# Shaping a helical minibinder against CopG

We begin with an 88-residue helical minibinder that rests mainly through its second and third helices on its target, the CopG protein from Moraxellaceae.

Target sequence: MSNKYSIKFSILVSLSALSLVACGNQVEKNSQTDTIASTPQTTQQRQAITTIPNVQTQISDTLKNNTLTVHRDPNCGCCHSWIEHAKSYGVMIVEKVTSNEAVTAIKAQHQLPTSMYSCHTIISQDGYVFEGHVPVKYMDKFLQNPPKDAIGLATPGMPMGSPGMEKGDPFSPYTIMLIKKDGSTAPYASIKQANEQY

Starting design: DEELVEERYEEVMGMPLHAQLKWYMEIYHWLERNGVESDELFNAFIEIMKLIQKGELEEAEKEVKKALKKLFKVFKKKILELERRANQ

Here is the predicted structure of the unmutated complex.
């Protein structure tokens, strides 16, 4: 098959996945609206906050001062949505967009058990690993007092309603798992309702 | 077109579970944006997440492959429909 069709197919899927970034506020273009217009923060904050209420946006200086590196492949709309969740809390994000194989290799390099693998891998400046749709609330709790011999946290799979997976009302209860250096895992937090993760 | 969808299917079927789930949701959301909604495909994903939360990863691997097969049939049908309209 020609490379044109492979490119078109990949572009179609990627384009469709990015529809989450469409911003309705930008439609009301007052022409060249300066970035210093009274709404620049409002426009981006509304997009970043649509999944996370402001009442639940406090995090400690521990996470605010800890730039997160997010490894993802380019075809991951839920990864982007998770990044918007984190940014709505004021977290500094650096994205490393690479192939799915390269992202998977990062998981192995950090000794994540394969049972914990998810769509994106987050590395803190301290070198802790957060795998998948982990709420920043619990990342902040973890970083303030890391358990002994901990590698980090994981949310296995992509639970519906977890941060970055919000789609209307459906919510699947899930467990945030602690990952230890010896490869063992243990429950860290059980999330039974959507409001518990913000 | 049709051959490109089949190439993507074979590629995704060879991926590990976490990548298969990521692609499932990418294609599912694409279908929604293009006017195709399926409770069956959505509920299949929910049940797979329940298996993963129980630690039943071998069963989750089997179920995601079955769901991907159904998902890609719907995806191929929609791609062919859009191509026919573009040629009219």
């Amino acid at each position: 098959m020609s490379n044109k069709y492979s490119i078109k197919f990949s572009i179609l899927v990627s384009l469709s996945a990015l529809s989450l970034v469409a911003c309705g506020n930008q439609v009301e273009k007052n022409s060249q609206t300066d970035t210093i217009a009274s709404t620049p923060q409002t426009t981006q904050q509304r997009q970043a906050i649509t999944t996370i209420p402001n009442v639940q946006t406090q995090i400690s200086d521990t996470l605010k001062n800890n730039t997160l590196t997010v490894h993802r492949d380019p075809n991951c709309g839920c990864c982007h949505s998770w990044i918007e969740h984190a940014k709505s809390y004021g977290v500094m994000i650096v994205e490393k967009v690479t192939s799915n194989e390269a992202v998977t290799a990062i998981k192995a390099q950090h000794q994540l058990p394969t049972s914990m693998y998810s769509c994106h891998t987050i590395i803190s400046q301290d070198g802790y690993v957060f795998e998948g749709h982990v709420p920043v609330k619990y990342m902040d709790k973890f970083l303030q007092n890391p358990p002994k011999d901990a590698i980090g946290l994981a949310t296995p799979g992509m639970p519906m309603g977890s941060p970055g997976m919000e789609k209307g009302d459906p919510f699947s209860p899930y467990t945030i798992m602690l990952i230890k250096k010896d490869g063992s895992t243990a429950p860290y937090a059980s999330i039974k309702q959507a409001n518990e993760q913000y | 077109d049709e051959e490109l969808v089949e190439e993507r299917y074979e590629e995704v079927m060879g991926m590990p579970l976490h990548a298969q789930l990521k692609w499932y949701m990418e294609i599912y959301h694409w279908l929604e944006r293009n006017g195709v909604e399926s409770d069956e495909l959505f509920n299949a994903f929910i049940e797979i997440m329940k298996l993963i939360q129980k630690g039943e990863l071998e069963e989750a691997e089997k179920e995601v492959k079955k769901a991907l097969k159904k998902l890609f049939k719907v995806f191929k049908k929609k791609i062919l429909e859009l191509e026919r309209r573009a040629n009219q």

Every structure here is predicted, and every binding outcome is computed from those models rather than measured.

On the binder's helix 2, His18 hydrogen-bonds to target Thr104, and Lys22 forms a salt bridge with target Asp73. Helix 3 covers a largely nonpolar stretch, target Pro156 to Met160. Each round mutates the best design so far, the parent. Residues belong to the binder unless marked as the target's.

## Round 1: Met49→Trp

Met49, on helix 3, lies against target Gly157, Met158 and Pro159. With tryptophan there, the design ranks far lower, and no reliable complex emerges. A rigid indole probably cannot fit where flexible methionine does.

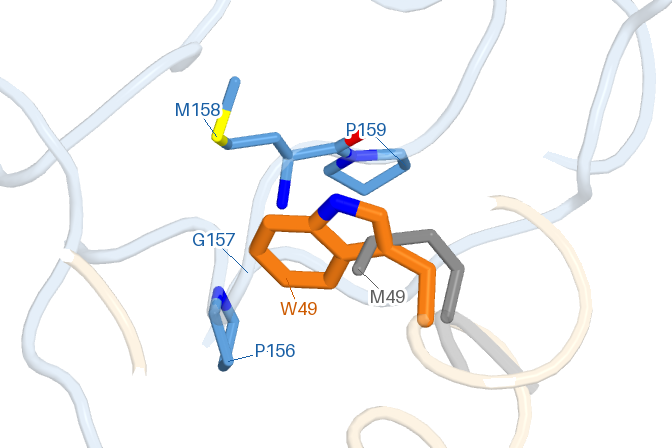
Met49→Trp overlaid on the parent's pose, with the old side chain gray, the new one orange and target Pro156 to Pro159 blue. The close-ups each come from a single predicted structure, whose polar contacts are dashed; the discussion ignores those that don't recur across predictions.

## Round 2: Glu26→Gln/Arg33→Met

On helix 2, Glu26 touches target Asn75 and Cys76 and hydrogen-bonds to the backbone of target Gly77, while Arg33 grazes target Leu15, Ala17 and Ser19. Predicted affinity is far lower for this pair.

Gln26 bonds to the backbone of target Asn75 instead, and Met33 finds no lasting contact. The binder shifts, separating His18 from target Thr104 and Lys107. The glutamate may help hold the helix in place, though either mutation could be responsible.

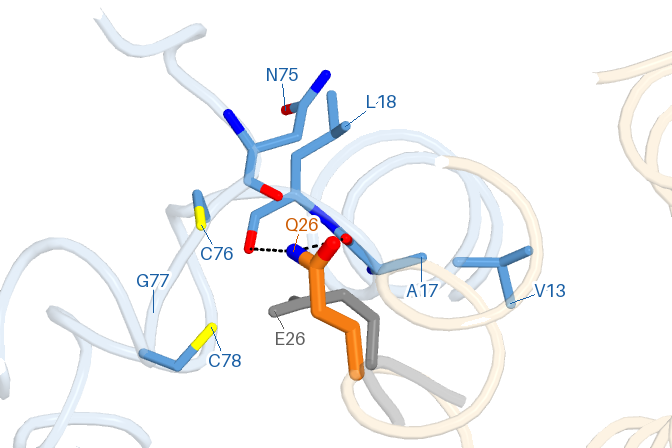
Glu26→Gln beside target Asn75, Cys76 and Gly77.

## Round 3: Glu26→Asp/Gln53→Met

Glu26, the partner of target Gly77, now changes along with Gln53, which reaches from helix 3 to touch target Tyr174 and hydrogen-bond to the backbones of target Pro156 and Thr175. The calculation strongly disfavors the combination and cannot place it reliably. Aspartate keeps the charge but shortens the reach, and methionine lacks glutamine's amide; either could cost hydrogen bonds.

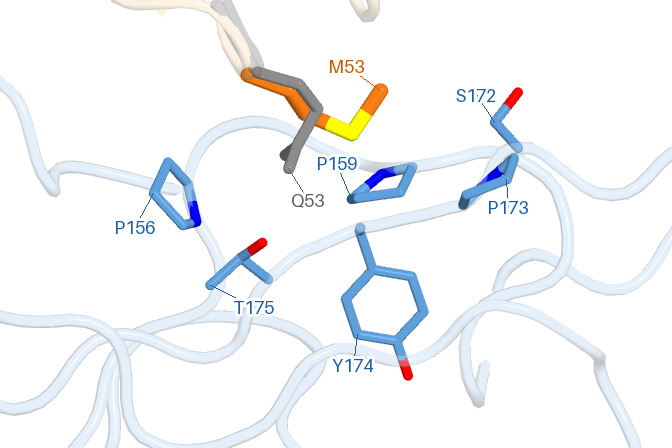
Gln53→Met overlaid on the parent's pose, near target Pro156, Tyr174 and Thr175.

## Round 4: Arg33→Pro

Arg33 only brushes target Leu15, Ala17 and Ser19. The proline variant is expected to be a much weaker binder, and its position on the target is uncertain. Proline lacks the backbone NH that helices rely on, so the likely cause is distortion of helix 2.

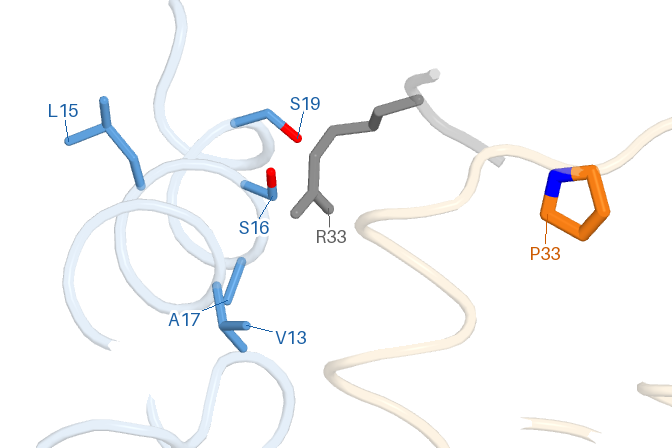
Arg33→Pro overlaid on the parent's pose, near target Leu15, Ala17 and Ser19.

## Round 5: Met25→Trp

Met25, on helix 2, touches target Met158. Tryptophan is predicted to boost binding, and this variant becomes the parent.

Trp25 keeps that contact and adds target Met160, Met165 and Lys167. Methionines mold well around aromatic rings, so the indole plausibly fills space that was left open. Compare round 1: the same substitution fares differently depending on its surroundings.

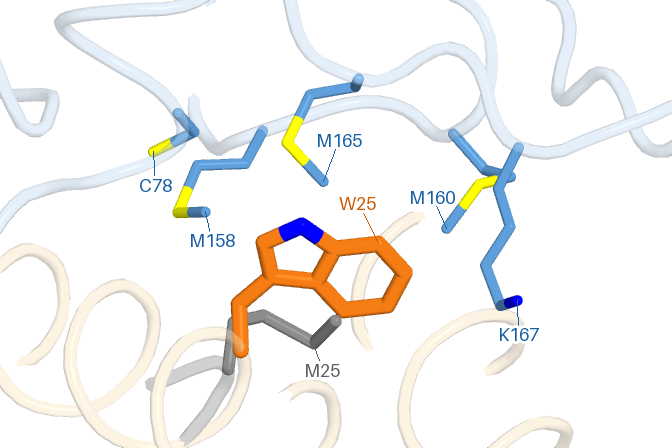
Met25→Trp among target Met158, Met160, Met165 and Lys167.

## Round 6: Ala86→Gln

Ala86, near the end of helix 4, skims target Ile7. Glutamine leaves predicted affinity about the same, so the parent stays. Gln86 has no steady partner, suggesting a peripheral site, although the binder shifts and Arg8 meets target Phe9.

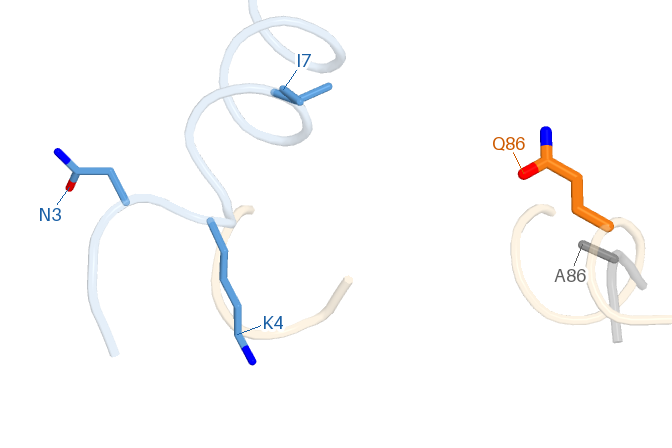
Ala86→Gln near target Asn3, Lys4 and Ile7.

## Round 7: Ile52→Ser/Ala86→Leu

Ile52, on helix 3, covers target Pro156 and Gly157, while Ala86 lies at the fringe by target Ile7. This variant ranks far lower. Neither new side chain holds a contact. Because position 86 tolerates glutamine, suspicion falls on small, polar serine giving up isoleucine's nonpolar packing, but neither mutation is tested alone.

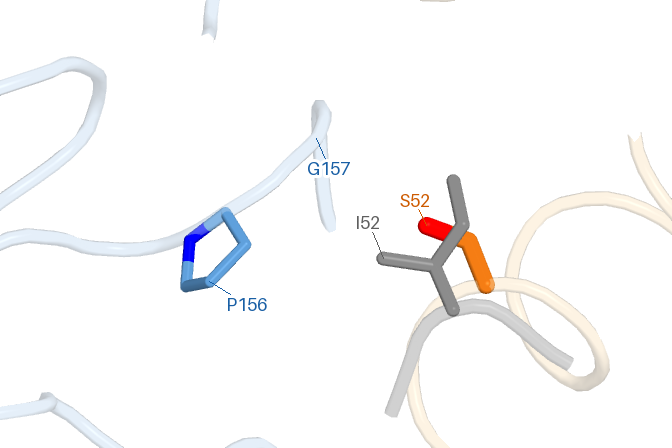
Ile52→Ser opposite target Pro156 and Gly157.

## Round 8: Glu83→Asp

Glu83, on helix 4, makes glancing contact with target Lys8. The ranking hardly moves, and we keep the parent. Asp83 loses that contact, which apparently contributes little, and the binder settles with Trp23 against target Phe9.

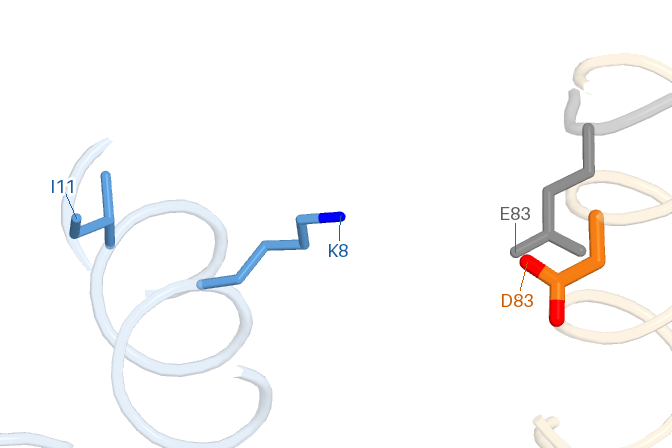
Glu83→Asp near target Lys8 and Ile11.

## Round 9: Phe42→Arg/Gln53→Met

On helix 3, Phe42 rests on target Met160 and Pro170, and Gln53 bonds to the target backbone at Pro156 and Thr175. Together these mutations are predicted to diminish binding sharply, leaving no dependable model of the complex.

Arginine brings charge to a nonpolar patch, which may be costly. Gln53→Met also appears in round 3, but both times it has a companion that could explain the drop.

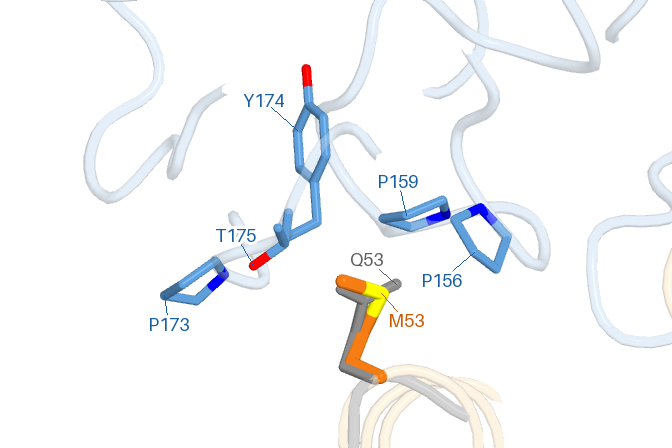
Gln53→Met superimposed on the parent's pose, beside target Pro156, Tyr174 and Thr175.

## Round 10: Arg8→Phe/Met49→Asn

In the parent, Arg8 on helix 1 has no consistent target contact, and Met49 lies on target Gly157 to Pro159. The calculation favors this pair, and both mutations join Trp25 in the new parent.

Phe8 nestles against target Lys8, Phe9 and Leu12, while Asn49 touches target Met158 and hydrogen-bonds to its backbone. As the binder shifts, Val5 reaches target Leu12, Leu21 meets target Gly157, and Glu11 forms a salt bridge with target Lys8. The gain could come from engaging helix 1, from the new hydrogen bond, or from both.

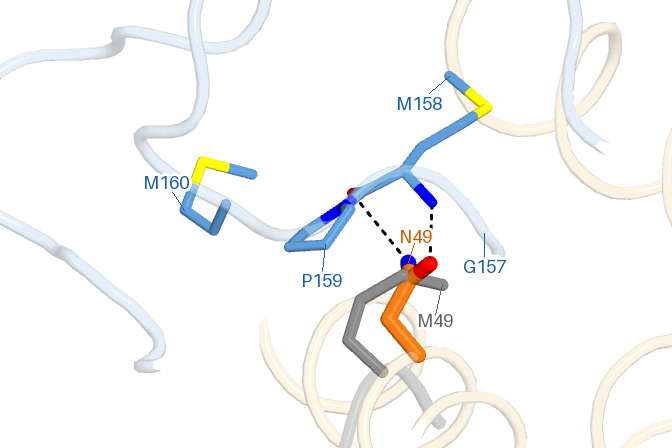
Met49→Asn alongside target Gly157 to Met160.

## Round 11: Val5→Met

Val5 sits against target Leu12. With methionine, predicted affinity is essentially unchanged, and the parent stands. Met5 touches the same leucine while Phe75 and Ile79 lose it, so the longer chain may simply trade one contact for others.

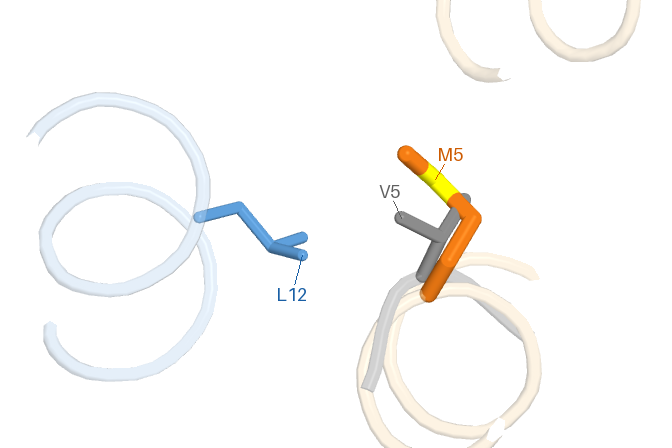
Val5→Met next to target Leu12.

## Round 12: Trp23→Phe

Trp23, on helix 2, contacts target Phe9 and Asn75. The variant ranks about level with the parent and is not kept. Phe23 retains both partners, so a smaller ring seems sufficient, though Trp30 loses touch with target Phe9.

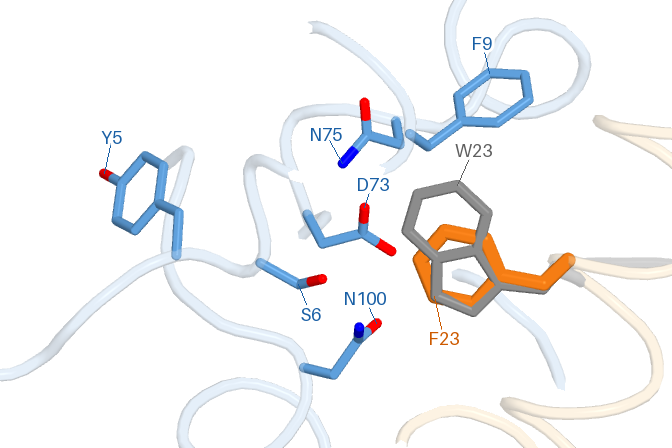
Trp23→Phe near target Phe9 and Asn75.

## Round 13: Glu7→Phe/Asn49→Tyr

Glu7, on helix 1, leans on target Lys8, and Asn49 bonds to the backbone of target Met158. This variant is expected to be a far weaker binder, and no trustworthy arrangement is found. As in round 1, a large ring at position 49 may crowd the target loop, although removing an acid beside target Lys8 could also matter.

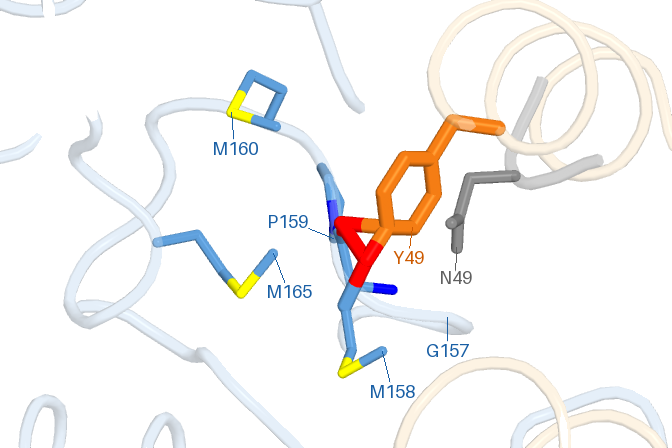
Asn49→Tyr overlaid on the parent's pose, by target Gly157 to Met160.

## Round 14: Trp30→Ser

Trp30, on helix 2, lies against target Phe9 and Val13. The calculation is roughly indifferent to serine, and the parent remains. Ser30 makes no stable contact, and Leu4, Trp25 and Phe75 also lose some packing. The contacts do not explain why this costs so little.

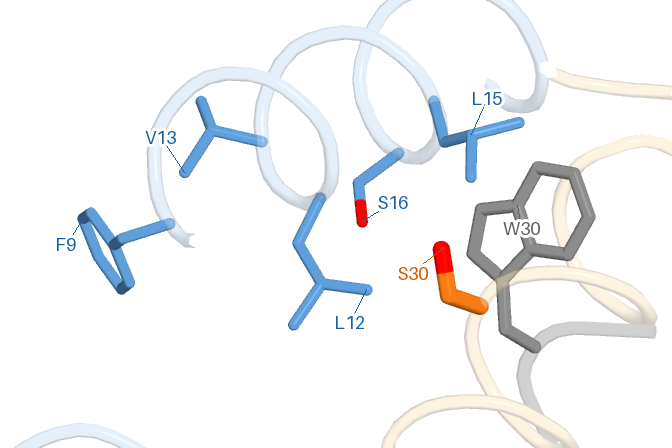
Trp30→Ser near target Phe9, Leu12 and Val13.

## Round 15: Glu32→Met

Glu32, on helix 2, forms a salt bridge with target Lys167. Predicted affinity holds about steady, and the mutation is not carried forward. Met32 does not engage the target, but His29 gains a hydrogen bond to the same lysine, which may compensate.

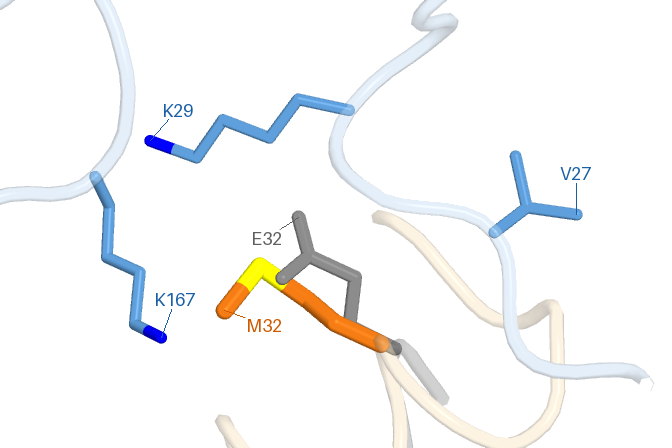
Glu32→Met with target Val27, Lys29 and Lys167.

## What this target wants

The best design comes from round 10 and carries Arg8→Phe/Met25→Trp/Met49→Asn. It ranks far higher than the start, with a confidently predicted interface.

Final design: DEELVEEFYEEVMGMPLHAQLKWYWEIYHWLERNGVESDELFNAFIEINKLIQKGELEEAEKEVKKALKKLFKVFKKKILELERRANQ

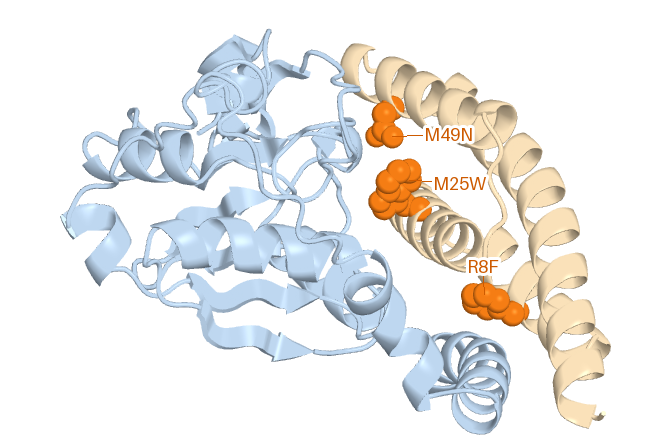
The final complex, with the target pale blue, the binder pale orange and the mutated side chains as orange spheres.

The predictions favor aromatic cover for target Met158, Met160 and Met165. Trp25 is the one gain shown in isolation, and Phe42 and Phe45 share that patch. Nearby, they favor designs with nonpolar Ile52 and with side chains that hydrogen-bond to the target backbone: Glu26, Asn49 and Gln53. The evidence for these comes from paired mutations, as it does for Phe8 against target Phe9 and Leu12. His18 and Lys22 supply polar contacts in both the starting and final models but are never varied.

Positions 5, 23, 30, 32 and 83 accept the substitutions tried, and position 86 accepts glutamine. The predictions argue against bulky rings at position 49 and proline at position 33. With less certainty about the individual culprit, they also disfavor charge at position 42, a small polar residue at 52, and replacing Glu26 or Gln53.